# Side-chain swaps in a nanobody against a *Sphingobium* hydrolase

The binder, a nanobody, covers a patch of exposed strand and neighboring helices on a proline iminopeptidase-family hydrolase from *Sphingobium yanoikuyae*. All structures and outcomes here are computed, and none has been measured.

Target: MPAHAERPVIFYDQLGCGRADAPDEDDIYTIQRSIEEIDAVRATLGLDRVIMLGHSWGALLAVEYVCQERGRGVDRLILSGAMASVPQVMAGFDRLFATMPNGWGDQIHRLEKAGKTGTPEYAALVQAFYDKHVLRVPPTPEALATLASLSMSPAYRVLNGPNEFTITGRIRDWDRRKDLRAITQKTLITTGEFDEITLDCHETLRDGIAGATHLAVMTGCSHLTMNEQPEQYNHLLRDFMNI

Starting nanobody: QVQLVESGGGLVQAGDSLRLSCAASGRTIILDYMAWFRQAPGKEREFVAAIRKSDGTTYYADSVRGRFTISKDNAKNTVNLRMNSLKSEDTAIYYCAASGLIPSSRAYKPEYYLYWGQGTQVTVSS

A model of the two together, with the target as the first chain:
Amino acid sequence: MPAHAERPVIFYDQLGCGRADAPDEDDIYTIQRSIEEIDAVRATLGLDRVIMLGHSWGALLAVEYVCQERGRGVDRLILSGAMASVPQVMAGFDRLFATMPNGWGDQIHRLEKAGKTGTPEYAALVQAFYDKHVLRVPPTPEALATLASLSMSPAYRVLNGPNEFTITGRIRDWDRRKDLRAITQKTLITTGEFDEITLDCHETLRDGIAGATHLAVMTGCSHLTMNEQPEQYNHLLRDFMNI
Amino acid sequence: QVQLVESGGGLVQAGDSLRLSCAASGRTIILDYMAWFRQAPGKEREFVAAIRKSDGTTYYADSVRGRFTISKDNAKNTVNLRMNSLKSEDTAIYYCAASGLIPSSRAYKPEYYLYWGQGTQVTVSS
């Protein structure tokens, strides 16, 4: 993070993701278990004082974690591609669908209604949305591996759903908009200009969080801002950490 | 990386005018407000003026209202502070600052500004 203050950066694989165990039993993939994993990781590694960064689902977890009054020792938050309400996120999807060209909305709904979501035609429509609102640059090998890992993840399937804009999983009703005052940390909220999680979701966080907030919209980026402009993303984080 | 560079400071006599400029470069985020803050020796940094880039709305500290004018030049990507009727108490280092998207009620608060210039000295002799 800041080049002038040595701060370890810690990444962990959640249950059912990456190199972590991935049990096939759907019942264990819950928001609450994920919250408890954060506490377990902090306790195991002795992480008394942290700056917590959550991106997308990770931002949901960071918000929930602090709203559950678990934020002792969390000095700052960074909420990246973030929301306070999954229903609000889904309402934003509807607006973005209306902007997609070439009859995209009619085509994708026709395929979904016909049960043809496993076809190359459906995959092409999903990719067209992703090219605009998820990752707007050719993917690096690392980005491809991350996207492949998500699609194979039982946690992603159970918590989120089959793709980025089809949220049928356990997070679908999550909504903390009325509880944001519990968040007293200085907070950076960052999003891309074309993020699939629309700007209104981020403005809700900015306006509801009690701590001082910075809402930074990265120009030309969408959802995977760290992959789209990695150097600029890291500079933004450092700038926030120094104030 | 966003960089802010101030210019136009100097030594002037009380009653004189001075114009400060702040050039922004290296944009990676949408900048909402550009502002001037100042800090006299031994004092806290204080708000001077802000302008919202999207609509040109301006805000001023009471101590400078009517004497200072903040403006923007979109073509040069600069923000200017025209300082008229300068007083010895205006002596300070003047800092340019820029924000992400913030509510207007926060535009006077330095903790809501993400980017800062190195400052330019203004000295007003009596």

Numbering runs sequentially along each chain rather than following an antibody scheme. Every residue cited above position 126 is the target's, and the rest are the binder's. Initially, the binder's CDR1 and CDR3 loops form backbone hydrogen bonds along target residues H214 to T219 and reach the helices on either side. Each design is built on, and compared with, the best one so far, called the template.

## 1. T28→L/L101→M

The swaps T28→L/L101→M are predicted to destabilize the complex. In CDR1, leucine adds packing against target H235 and L236 but loses the backbone hydrogen bond to T219. In CDR3, methionine keeps L199 and L215 but no longer reaches V217. Either loss may outweigh the gains, which include a hydrogen bond from binder Y115 to D239.

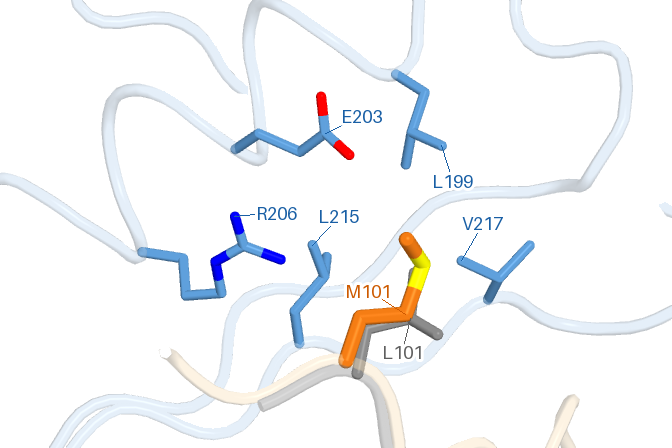
L101→M beside target L199, R206, L215 and V217, with the old side chain gray, the new one orange and target residues blue. Only one of the repeated predictions is pictured each time, with dashes for its possible hydrogen bonds; only those that persist from model to model count as bonds in the text.

## 2. S54→N/P110→A

S54→N/P110→A comes out ahead in the prediction and becomes the template. Neither position, in CDR2 and CDR3 respectively, touches the target consistently before or after, so their contacts do not explain the gain.

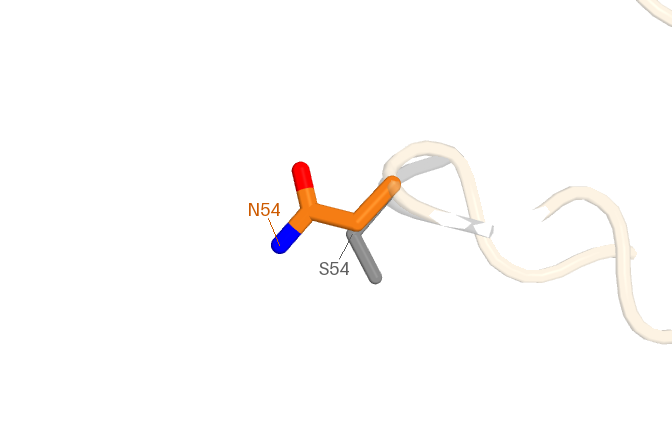
S54→N, with no target residue near enough to be drawn.

## 3. T28→S/L101→G

With T28→S/L101→G, the design falls behind in the prediction. Serine retains threonine's contacts with target T219 and Q232. Glycine keeps the backbone bond to L215 but gives up a backbone bond to R206 and all of leucine's packing against L199, L215 and V217. Uncovering that hydrophobic patch is the likely cost.

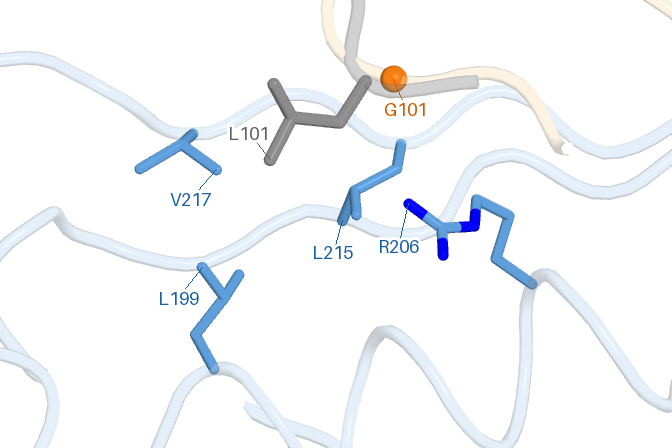
L101→G beside target L199, R206, L215 and V217.

## 4. T28→N/I30→K/Y115→N

T28→N/I30→K/Y115→N is predicted to destabilize the complex greatly. No reliable docking emerges, so only the template's contacts are known: T28 bonds to target T219, I30 pairs with and packs against V217, and CDR3's Y115 rests on D239. A charged lysine may suit the nonpolar V217 poorly, but the swaps cannot be separated.

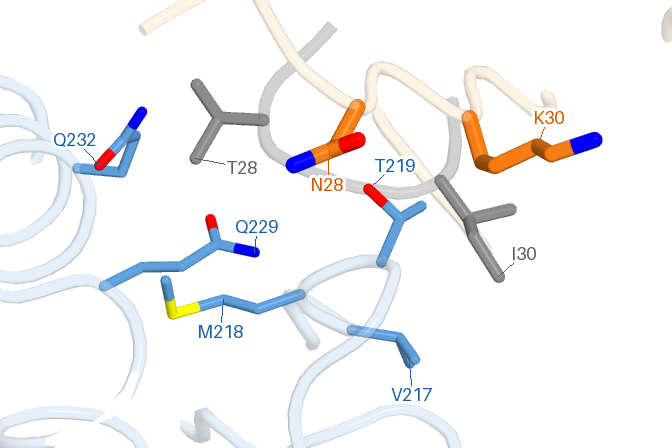
T28→N/I30→K laid onto the template's pose, near target V217, M218, T219 and Q232.

## 5. T28→Y/I102→W

The prediction puts T28→Y/I102→W far behind, and the binder's placement becomes uncertain. In the template, T28 lies against target T219 and Q232, while CDR3's I102 only grazes R206. Either large aromatic ring could crowd the backbone pairing beside it.

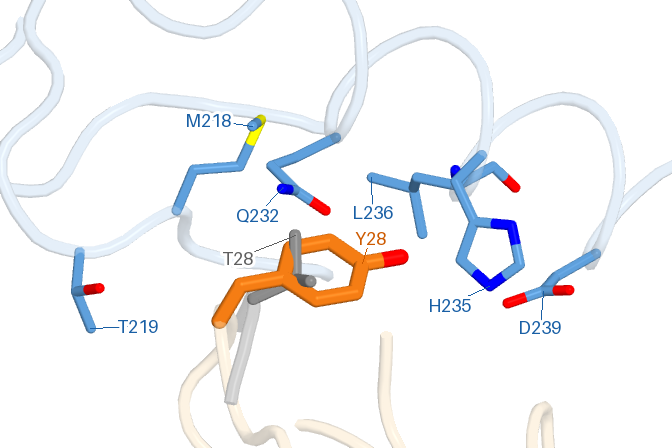
T28→Y near target T219, Q232, H235 and L236.

## 6. T28→S

On its own, T28→S leaves predicted stability essentially unchanged, and the template stays. Serine preserves the backbone bond to target T219 and the packing against Q232, while binder R27 gains a bond to T219. Threonine's methyl group appears dispensable, which points to L101→G as the liability in design 3.

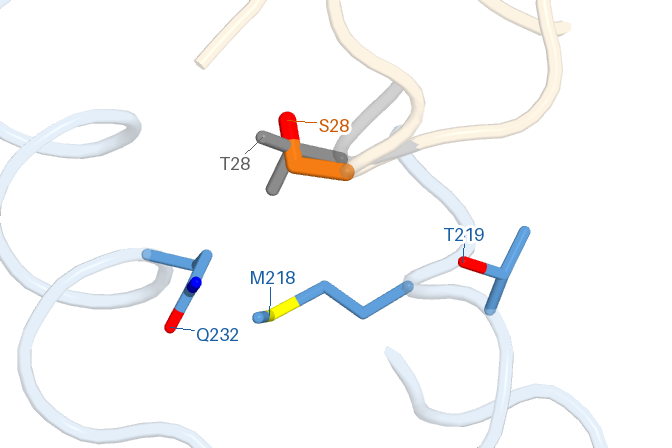
T28→S beside target M218, T219 and Q232.

## 7. I30→L/G100→R/L114→G

A large destabilization is predicted for I30→L/G100→R/L114→G, with no dependable binding position. The template holds I30 against target V217 and, in CDR3, G100 just brushing L215 and L114 against F240. Arginine may not fit in glycine's space, and glycine cannot supply leucine's hydrophobic surface, though neither effect is isolated.

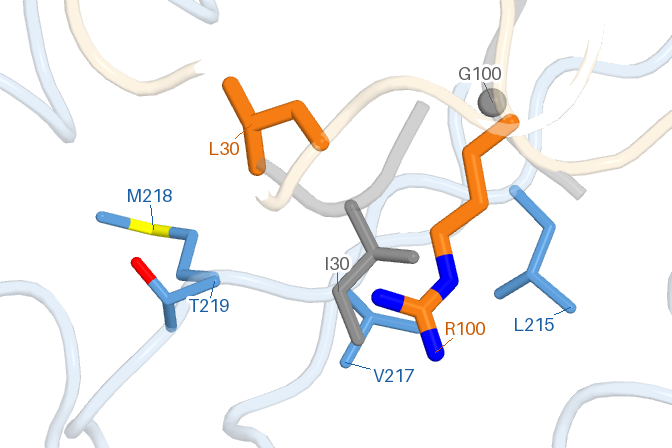
I30→L/G100→R laid onto the template's pose, near target L215, V217, M218 and T219.

## 8. Y112→Q/Y115→R

Y112→Q/Y115→R comes out far behind in the prediction. At CDR3 position 112, tyrosine's packing against target A212 gives way to glancing contact with A212, T213 and H214. R115 still lies against D239 and adds a salt bridge. That charge pair may be worth less than the aromatic surface removed at the two positions.

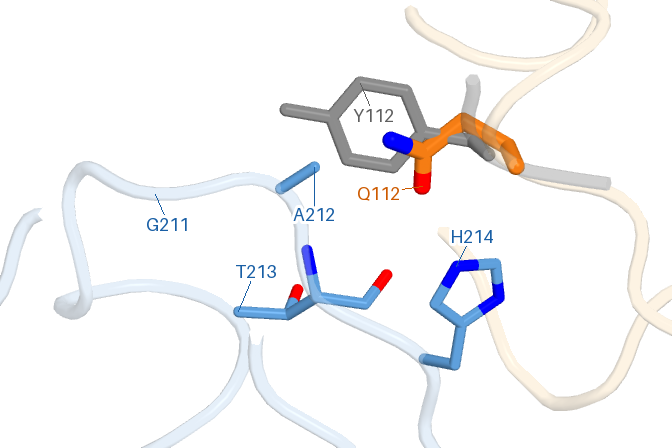
Y112→Q beside target G211, A212, T213 and H214.

## 9. T28→S/G100→D/P103→A

The combination T28→S/G100→D/P103→A is predicted to destabilize the complex severely and yields no trustworthy arrangement. Because serine alone is neutral, suspicion falls on the CDR3 swaps. Aspartate puts a charge near target L215, and alanine removes a proline that packs against R206 and may stiffen the loop.

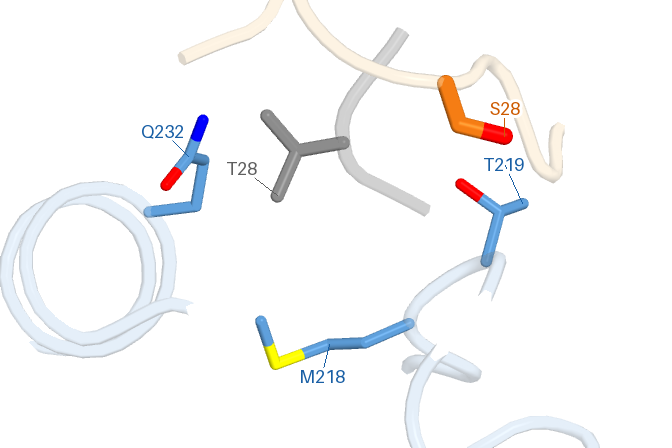
T28→S laid onto the template's pose, beside target M218, T219 and Q232.

## 10. T28→G/L101→S/Y112→H

Here T28→G/L101→S/Y112→H trails the template in the prediction. G28 keeps the backbone bond to target T219 but loses Q232, and binder I29 loses V217. S101 hydrogen-bonds to R206 but abandons both the hydrophobic patch and the backbone bond to L215. H112 retains A212 and adds a bond to the T213 backbone. The new polar contacts apparently do not repay the losses.

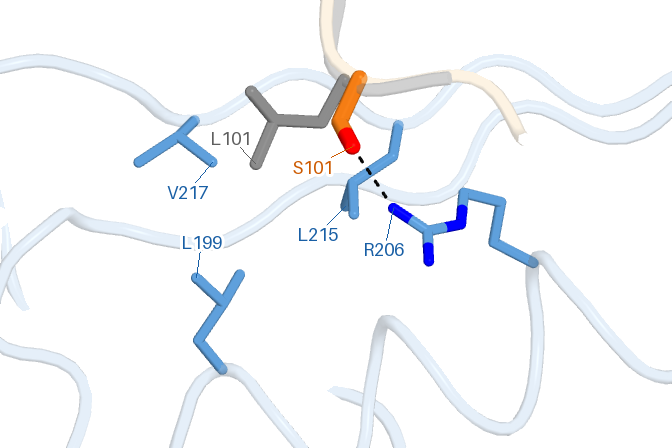
L101→S beside target L199, R206, L215 and V217.

## 11. Y115→W

The single swap Y115→W is predicted to stabilize the complex substantially and gives the new template. Like tyrosine, tryptophan packs against target D239, but it also hydrogen-bonds to it. The indole's broad face and NH donor plausibly suit this helical aspartate. The gain comes even though binder I29 loses contact with V217 and L236.

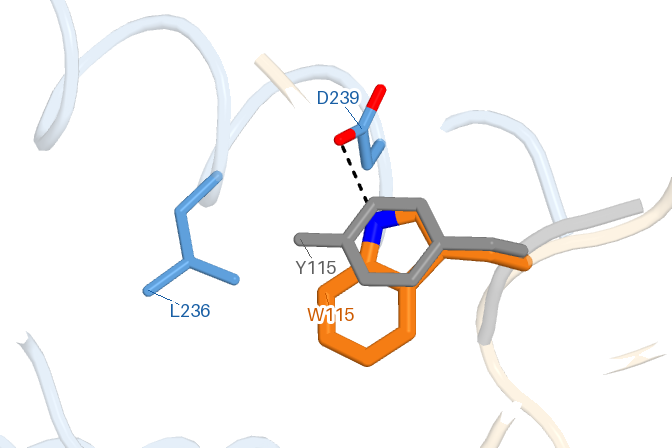
Y115→W beside target L236 and D239.

## 12. T28→I/I30→Y/Y113→S

With T28→I/I30→Y/Y113→S, the design lands far behind in the prediction, and its docking is unresolved. In the template, T28 and I30 pair with the backbone of target T219 and V217, while CDR3's Y113 lightly touches H214 and I243. Added bulk in CDR1 could disrupt that pairing, or the lost tyrosine could matter to CDR3's shape.

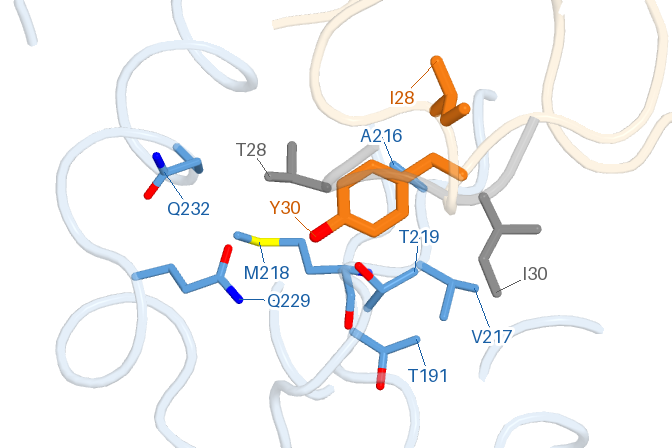
T28→I/I30→Y laid onto the template's pose, near target V217, T219, Q229 and Q232.

## 13. T28→S/S105→K/A107→V

T28→S/S105→K/A107→V moves ahead in the prediction, and all three swaps are carried forward. S28 keeps the contacts with target T219 and Q232 and adds a hydrogen bond to Q232, while binder I29 regains L236. CDR3 positions 105 and 107 make no lasting target contact before or after. Since T28→S was neutral on an earlier template, the gain cannot be assigned to serine alone.

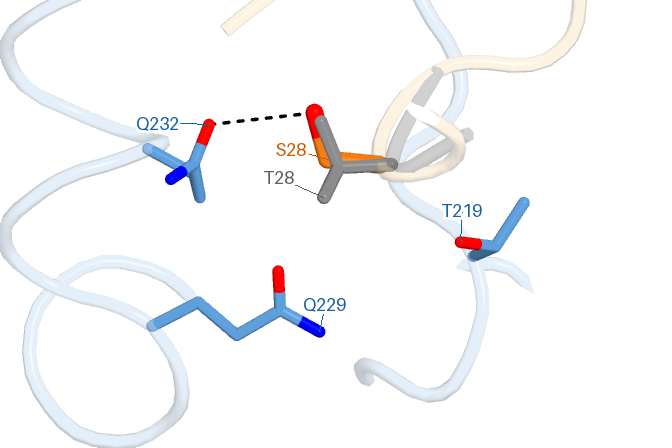
T28→S beside target T219, Q229 and Q232.

## 14. I29→V/R106→K/L114→E

For I29→V/R106→K/L114→E, the predicted destabilization is large, and no credible docking remains. The template's I29 packs against target A216, M218 and L236, R106 in CDR3 bonds to R206 and T213, and L114 packs against H214, F240 and I243. Glutamate seems ill suited to that largely nonpolar site near the acidic D239, though the two conservative swaps may also contribute.

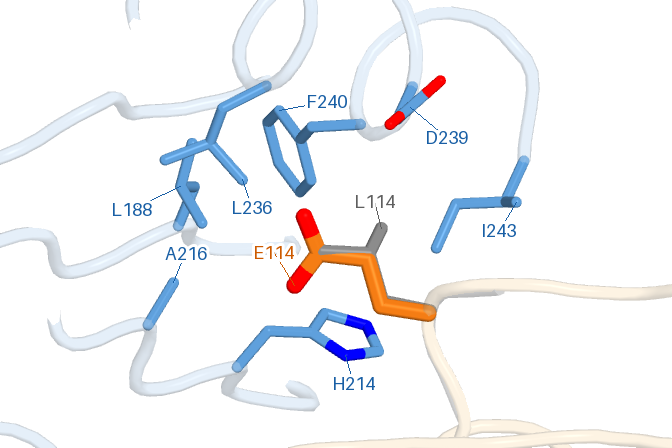
L114→E laid onto the template's pose, near target H214, D239, F240 and I243.

## 15. R106→F

R106→F is predicted to destabilize the complex. The binder's arginine hydrogen-bonds to target T213 and to the backbone of target R206, whereas phenylalanine makes no persistent contact. The ring has no hydrogen-bond donor, which probably explains the loss.

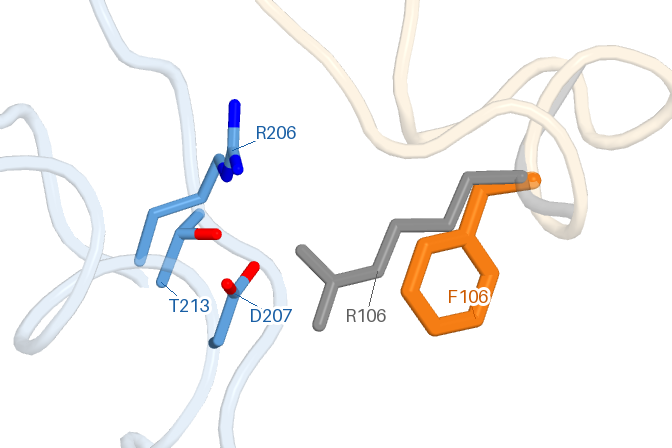
R106→F near target R206, D207 and T213.

## What the predictions favor

Design 13 is the best overall and comes out far ahead of the start in the prediction. It carries T28→S/S54→N/S105→K/A107→V/P110→A/Y115→W.

Final nanobody: QVQLVESGGGLVQAGDSLRLSCAASGRSIILDYMAWFRQAPGKEREFVAAIRKNDGTTYYADSVRGRFTISKDNAKNTVNLRMNSLKSEDTAIYYCAASGLIPSKRVYKAEYYLWWGQGTQVTVSS

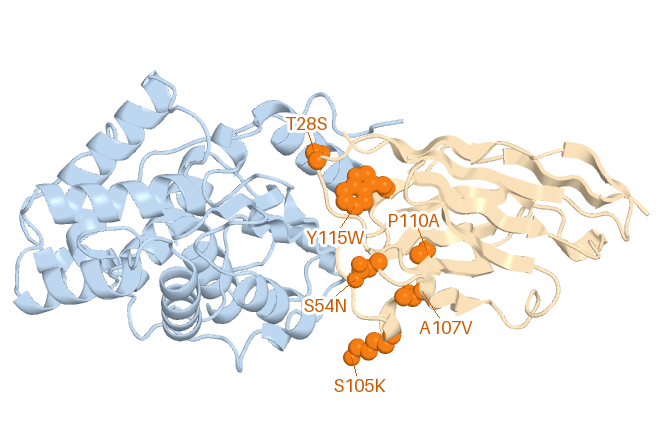
The final complex, with the target pale blue, the binder pale orange and side chains that differ from the start as orange spheres.

The predictions favor a binder that pairs its backbone with target T219, V217 and L215 through positions 28, 30 and 101. Position 28 suits a small hydroxyl side chain, serine or threonine, beside Q232. Position 101 favors leucine over the patch formed by L199, L215 and V217.

Single swaps give the clearest guidance: tryptophan at 115 against target D239, and arginine rather than phenylalanine at 106, bonding to T213 and the R206 backbone. Evidence from combined swaps more tentatively supports keeping the binder's hydrophobic I29, I30 and L114 against the strand and adjoining helix, along with G100, P103 against R206, and Y112 against A212.

The changes to avoid are those found in designs that fall behind in the prediction: added bulk at 28 or 30, charge at 30, 100 or 114, and trading hydrophobic or aromatic packing for an extra polar contact.